# A minibinder against a SLAP domain-containing protein

The starting design is a helical minibinder of 66 residues, set against a SLAP domain-containing protein from Alkalihalobacillus.

Target sequence: MTLKFEEKWERTISEKDRMLFYEIYKQYPIKLHTVAFAPVRVAINHRGSLLATVLVLNGHDCEWKLNDTILHYCERGELVAVHSFSHSSLVVPPRCAMPWTFIYNSNTFQKEPELKHWEIKFL

Starting design: NEEEIIEAIAKKVKKLEKGEVTEEELFEYVKKNFGFDRELFKHLMKWYKEYGLLGVHMFLMDEFFN

Predicted structure:
Amino acid sequence: MTLKFEEKWERTISEKDRMLFYEIYKQYPIKLHTVAFAPVRVAINHRGSLLATVLVLNGHDCEWKLNDTILHYCERGELVAVHSFSHSSLVVPPRCAMPWTFIYNSNTFQKEPELKHWEIKFL
Amino acid sequence: NEEEIIEAIAKKVKKLEKGEVTEEELFEYVKKNFGFDRELFKHLMKWYKEYGLLGVHMFLMDEFFN
């Protein structure tokens, strides 16, 4: 499995962010034939939305696409927010990792986010 | 589309980081091409200063996909 960036990301990421993604990629256990999400950064914006950036790790031999996919944002193993995502732009090549930001509007919060010990995972 | 807009802005911010454009040149670009006002531009620059280019991507994802 290799770390690849989507072409538009490749053109625009800083060297500092590239190094951050490589360090996360080296530390995160990768499972063949599954999709996982390595946490990178989370923040709350001026509108109160939670923005969670991950590396999407595609261990499959085919493209993985984000379509009607329910993803949980959890903290310390407890559900904080849940949303169904579809974005035609998120197409992760086989055996690749790609950065992506998942956005949870405040109306999806089941409890107040602490922005610590967090993860994105499937239902 | 919104992704092309995000890429275009992120590229200009990368040029700002390298010293190839000034902050005012960046504002005039986003104002002219994408209708930013000073308040929205201040938010963009706050995210850039706090989180770098990754923050710019995060901010713009929320502005254009939400």

All structures and binding outcomes described here are computational predictions, and none has been measured.

Helix 1 of the binder lies along the target's Lys8, Arg11 and Thr12, meeting the basic side chains with glutamates. Helix 3 rests its aromatic rings on the target strand that runs from Arg41 to Asn45. Helix 4 presents Leu54, Met58 and Met61 to a largely nonpolar surface that includes the target's Trp9, Leu51 and Trp100. Farther along that helix, Asp62 and Glu63 form salt bridges with the target's Arg47.

## Helix 1 and the polar contacts

Trial 1 makes the substitution E3D, and the predicted result is an improvement in binding. Like the glutamate before it, the binder's Asp3 forms a salt bridge with the target's Lys8 and a hydrogen bond to its Ser89, although it now lies near the like charge of the target's Glu6. Elsewhere, the binder's Phe65 comes to rest on the target's Trp100. The shorter acid may hold the same partners with less flexibility to lose. E3D enters the parent sequence, the best design so far, against which the next trial is judged.

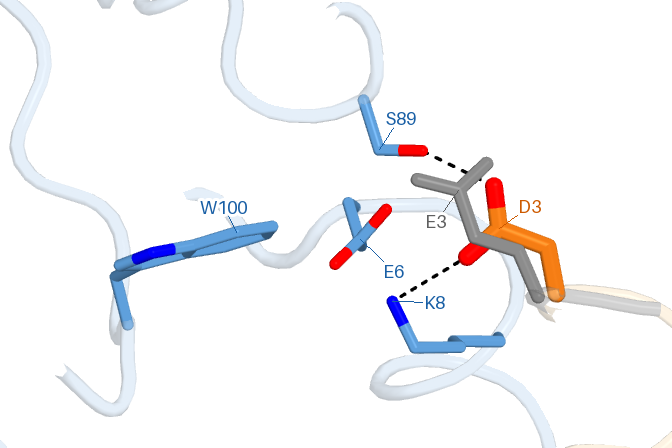
E3D, with the old side chain in gray, the new one in orange and the target's Glu6, Lys8, Ser89 and Trp100 in blue. Here and below, any dashes link polar atoms that lie close in one sampled model; the description keeps to bonds found in a majority of the models.

In trial 2 the change is K14Q+N66I, and the computed verdict is destabilizing for binding. The binder's Gln14 hydrogen-bonds to the target backbone at Arg11 and Thr12, where lysine reaches Ile13. Ile66 cannot make the asparagine's side-chain hydrogen bond to the target's Asn105 and finds no lasting partner, while the binder's Met61 and Phe65 lose packing. The losses near the C-terminus are a plausible cause, but neither substitution is isolated, and neither is kept.

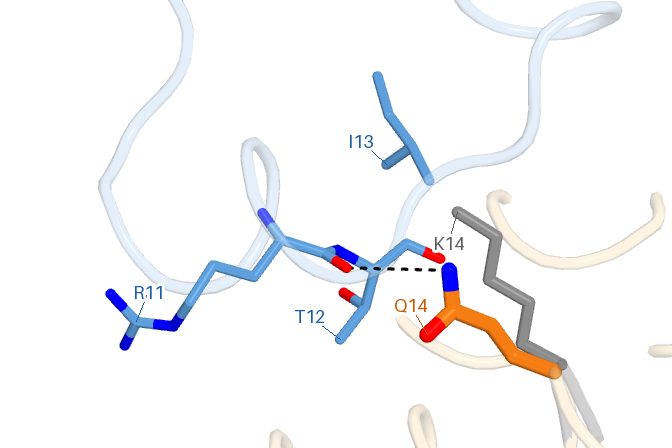
K14Q beside the target's Arg11, Thr12 and Ile13.

## Along helix 4

The M58T+D62E change of trial 3 seems, in the model, to hurt badly. In the parent sequence, Met58 lies against the target's Arg41, Leu51 and Thr53, and Asp62 bonds to the target's Asn45 and Arg47. The variant cannot be placed reliably, so its contacts are unknown. A short, branched threonine might leave a hollow, and a longer acid might overshoot its partners. The pair is discarded.

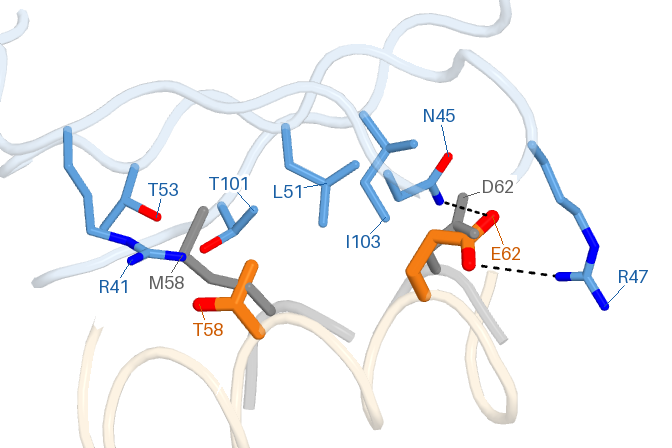
M58T+D62E among target residues including Arg41, Asn45, Arg47 and Leu51.

Trial 4, L53Q, is classified by the prediction as affinity-reducing. Leucine and glutamine both lean on the target's Ser14, and the visible loss is a distant one, between the binder's Phe65 and the target's Trp100. The local contacts do not explain the result. The parent sequence is unchanged.

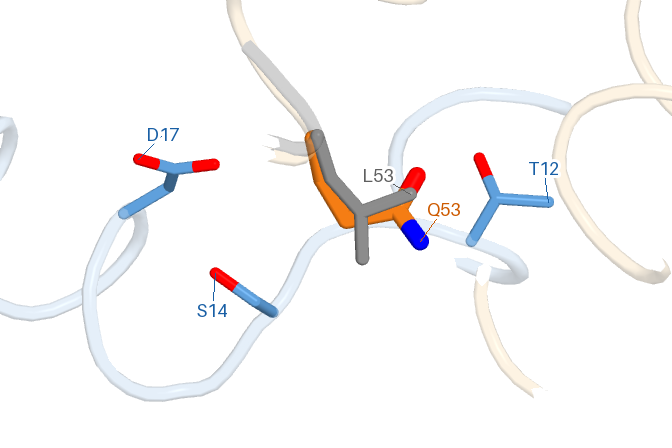
L53Q near the target's Thr12, Ser14 and Asp17.

## The target strand and the surface around Trp9 and Trp100

Were the binder to take on W47F, as it does in trial 5, the expected result would be better binding. Phe47 keeps the tryptophan's contacts with the target's Ala43, Asn45 and Leu51 and adds Ile44, while the binder's Met58 gains the target's Val42. The smaller ring may let helix 3 settle more closely on the strand. W47F is carried forward.

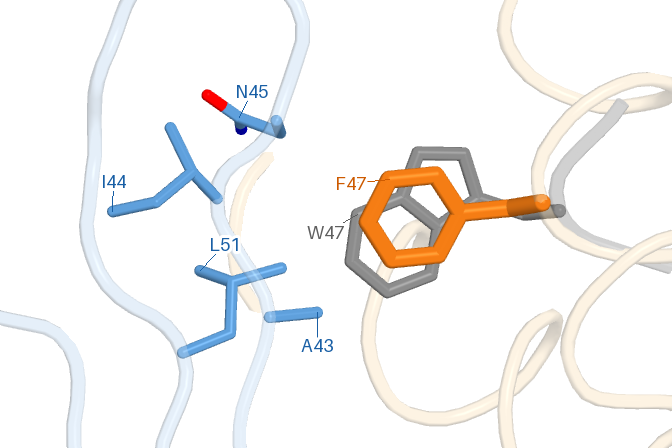
W47F against the target's Ala43, Ile44, Asn45 and Leu51.

For trial 6, L54F+F65W, the predicted verdict is strongly destabilizing for binding. The binder's Phe54 still meets the target's Trp9, Asp17 and Phe21, but exchanges Arg41 for Thr53. The binder's Trp65 keeps the target's His87 and loses Trp100, and the contact with the target's Val42 also goes. Both replacements add bulk and may disturb a close fit, though their shares cannot be separated. Both are dropped.

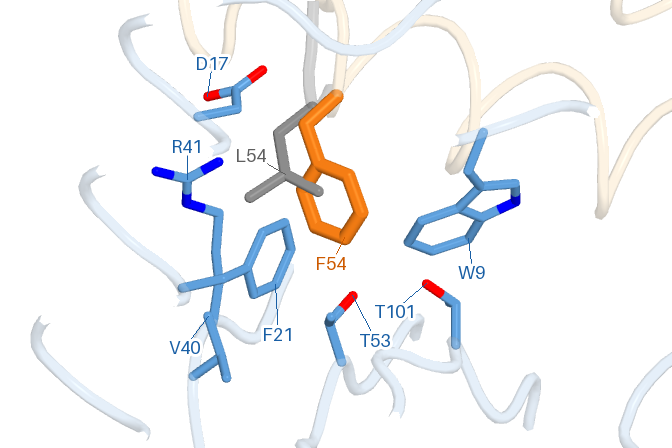
L54F among target residues including Trp9, Asp17, Phe21, Arg41 and Thr53.

In trial 7, the I6T+E7W+F65L change appears to hurt predicted binding. The binder's Thr6 sits more firmly on the target's Lys8, but tryptophan at position 7 removes a negative charge beside a basic patch and packs against the target's Arg11 in place of Lys8. The binder's Leu65 only grazes the target's His87 and misses Trp100, and Asp3 loses its bond to the target's Ser89. Either end of the binder could be responsible, and the set is not kept.

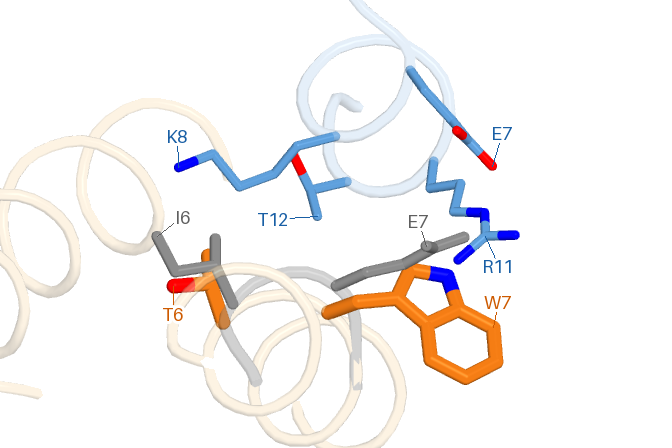
I6T+E7W beside the target's Lys8, Arg11 and Thr12.

The trial 8 mutant, H57Y+M58L, is predicted to be strongly affinity-reducing. In the parent sequence, His57 touches the target's Trp9 and hydrogen-bonds to its Thr12, while Met58 spreads across the target's Arg41, Val42, Leu51, Thr53 and Thr101. No dependable arrangement emerges for the variant, which is rejected. Tyrosine may be too large, or branched leucine may fail to follow a surface that flexible methionine fits.

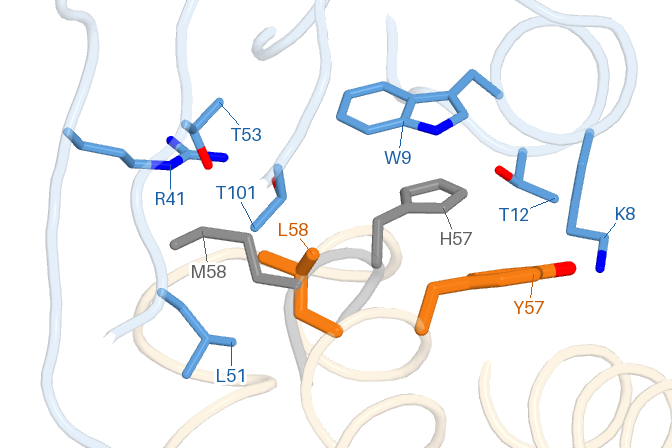
H57Y+M58L with target residues including Trp9, Thr12, Arg41 and Leu51.

With K49R+E50K+H57I, in trial 9, the binder would be expected to bind better. Its positions 49 and 50 make no lasting contact with the target before or after. Ile57 gives up the hydrogen bond to the target's Thr12 but stays on Trp9, and the binder's Ile6 and Met61 gain packing against the target's Lys8. A nonpolar side chain may suit the indole ring better, although a longer-range effect of the added positive charge cannot be excluded. All three substitutions join the parent sequence.

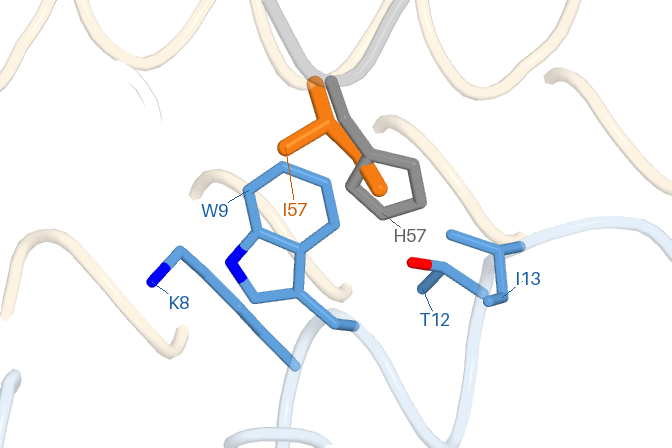
H57I beside the target's Lys8, Trp9, Thr12 and Ile13.

Trial 10 introduces L40P+M61L, with a computed verdict of destabilizing for binding. The binder's Met61 spans the target's Lys8, Trp9, Trp100 and Thr101, of which leucine retains only Lys8. Pro40 loses a faint contact with the target's His46 and may also strain helix 3. Withdrawal from the tryptophans is a likely cause, but the trial does not isolate it. The parent sequence stands.

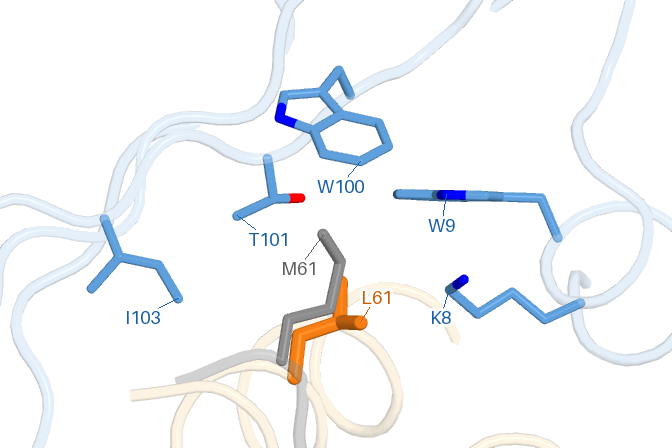
M61L among the target's Lys8, Trp9, Trp100, Thr101 and Ile103.

## Around the target's Thr12, Ser14 and Asp17

The A10M+K14M+E63K change of trial 11 seems to hurt predicted binding severely. The binder's Met10 stays on the target's Thr12, and Met14 trades the lysine's light contacts for packing on the target's Ser14. E63K removes a salt bridge to the target's Arg47, and the binder's Ile6, Tyr51 and Leu53 all lose packing. Reversing the charge opposite an arginine is the readiest explanation, though the methionines may contribute. None is retained.

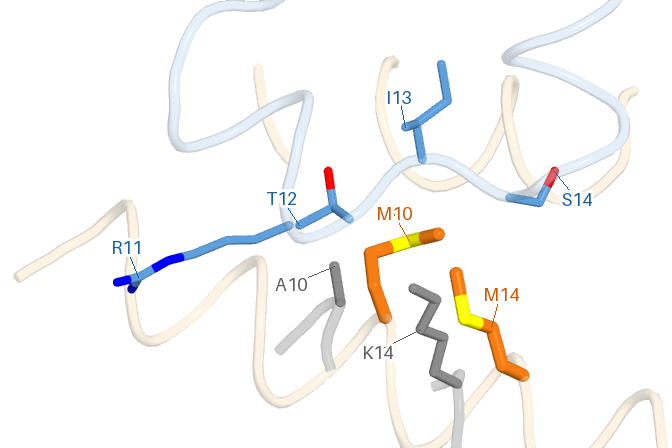
A10M+K14M along the target's Arg11, Thr12, Ile13 and Ser14.

Trial 12, L54N, is computed to be strongly affinity-reducing. The binder's Leu54 nestles among the target's Trp9, Phe21 and Arg41, and with asparagine there the model finds no convincing bound structure. The two side chains are of similar size, which suggests that a polar amide is poorly suited to these aromatic surroundings. Leucine stays.

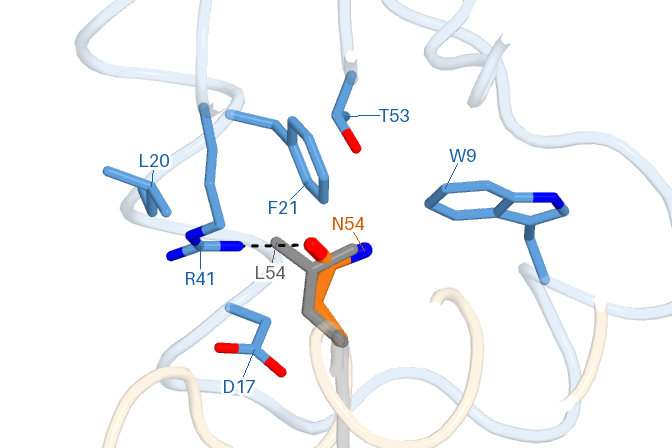
L54N among target residues including Trp9, Asp17, Phe21 and Arg41.

Were the binder to adopt L53Q+F65L, as in trial 13, the predicted result would be improved binding. Gln53 keeps the contact with the target's Ser14, adds Ile13 and hydrogen-bonds to the backbone of Thr12. Leu65 gives up the target's Lys8 and His87 but holds Trp100. The binder's Ile57 also gains the target's Thr12 and Ile13, and Asn66 gains the target's Ile103. Both substitutions are carried forward.

Each has appeared in a losing variant, L53Q alone in trial 4 and F65L in company in trial 7, and both of those lack the contact between binder position 65 and the target's Trp100. The pairing, or intervening substitutions such as H57I, may seat helix 4 differently.

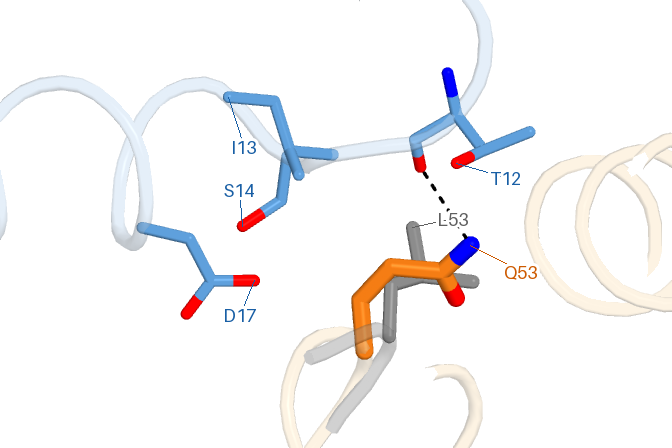
L53Q beside the target's Thr12, Ile13, Ser14 and Asp17.

## Helix 3 and the target's Arg41

In trial 14 the change is Y51R, and the modelled verdict is destabilizing for binding. The binder's Tyr51 lies on the target's Arg41 and Ala43 and makes a backbone hydrogen bond to that arginine. Its replacement keeps only Ala43, perhaps because a ring can lie along an arginine where another positive charge is repelled. Tyrosine is retained.

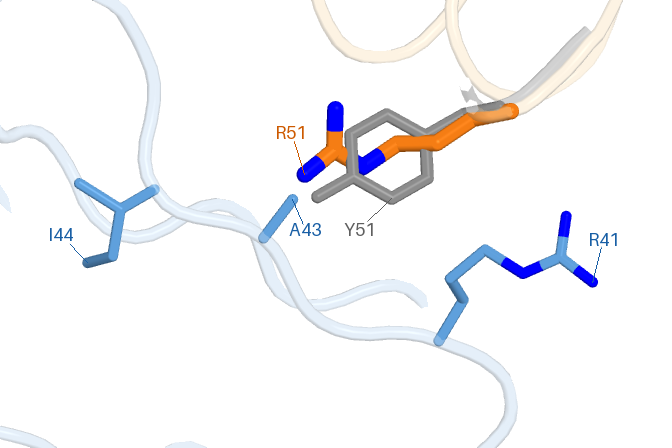
Y51R beside the target's Arg41, Ala43 and Ile44.

The E39K change of trial 15 seems to do little or nothing to predicted binding. Neither side chain engages the target steadily, which probably explains why even a charge reversal is tolerated. It is not adopted.

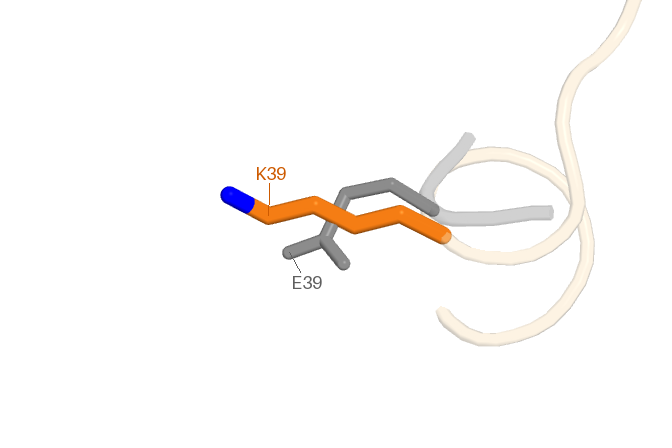
E39K, with no target residue near enough to be drawn.

## Helix 1 and the target's Lys8 and Arg11

The trial 16 mutant, D3K+K11A+N66Q, is classified by the prediction as strongly affinity-reducing. The binder's Lys3 forfeits the salt bridge to the target's Lys8 and the hydrogen bond to its Ser89. Ala11 loses only glancing contacts, while Gln66 fails to keep the bond to the target's Asn105. The binder's Ile57, Met58 and Met61 also lose packing, so the polar contacts at the ends may help hold the nonpolar centre in place. The set is rejected.

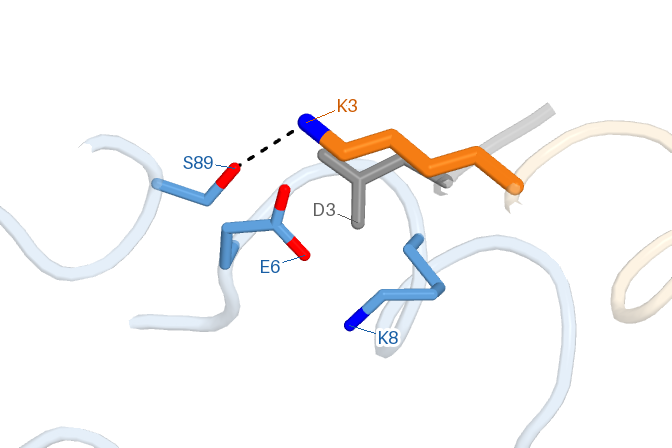
D3K near the target's Glu6, Lys8 and Ser89.

Were the binder to take on K11L, as in trial 17, essentially no change in binding would be expected. Lysine only brushes the target's Arg11 and Thr12, whereas leucine rests on Thr12, a contact that apparently adds little. The parent sequence keeps lysine.

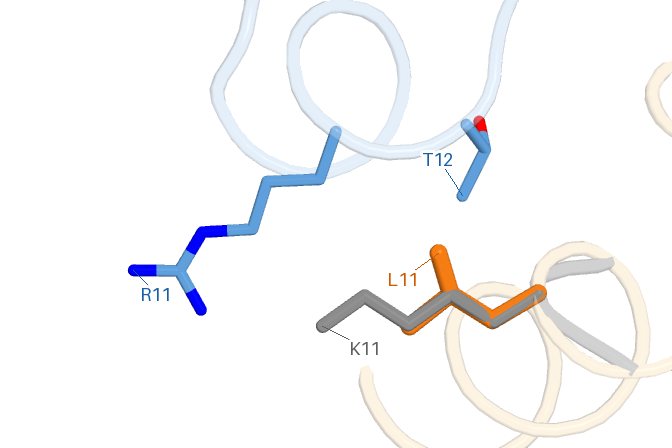
K11L beside the target's Arg11 and Thr12.

## The interface as a whole

The best design is that of trial 13, which carries E3D+W47F+K49R+E50K+L53Q+H57I+F65L. It is predicted to bind far better than the starting design, and its interface is modelled with confidence.

Final design: NEDEIIEAIAKKVKKLEKGEVTEEELFEYVKKNFGFDRELFKHLMKFYRKYGQLGVIMFLMDEFLN

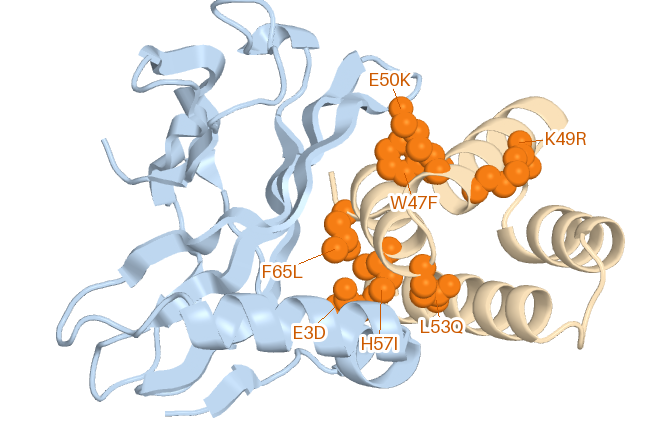
The final complex, with the target in pale blue, the binder in pale orange and the side chains that differ from the start as orange spheres.

The predictions favor a nonpolar face on helix 4, fitted to the target's Trp9, Phe21, Leu51 and Trp100. Leucine at binder position 54 has the most direct support. Met58 and Met61 also appear worth keeping, although their replacements fail only alongside other substitutions. Isoleucine at 57, glutamine at 53 and leucine at 65 succeed in combination, and position 65 fares best when it reaches the target's Trp100. On helix 3, phenylalanine is preferred to tryptophan at 47, and tyrosine to arginine at 51.

Around this centre, the predictions favor acids at binder positions 3, 62 and 63, facing the target's Lys8 and Arg47, with aspartate preferred at 3, and an asparagine at 66 to meet the target's Asn105. Binder positions 11 and 39 tolerate the single substitutions tried. The designs predicted to fare poorly include those that put a polar side chain at 54, add bulky rings to helix 4, or set positive charges directly opposite the target's Lys8, Arg41 or Arg47.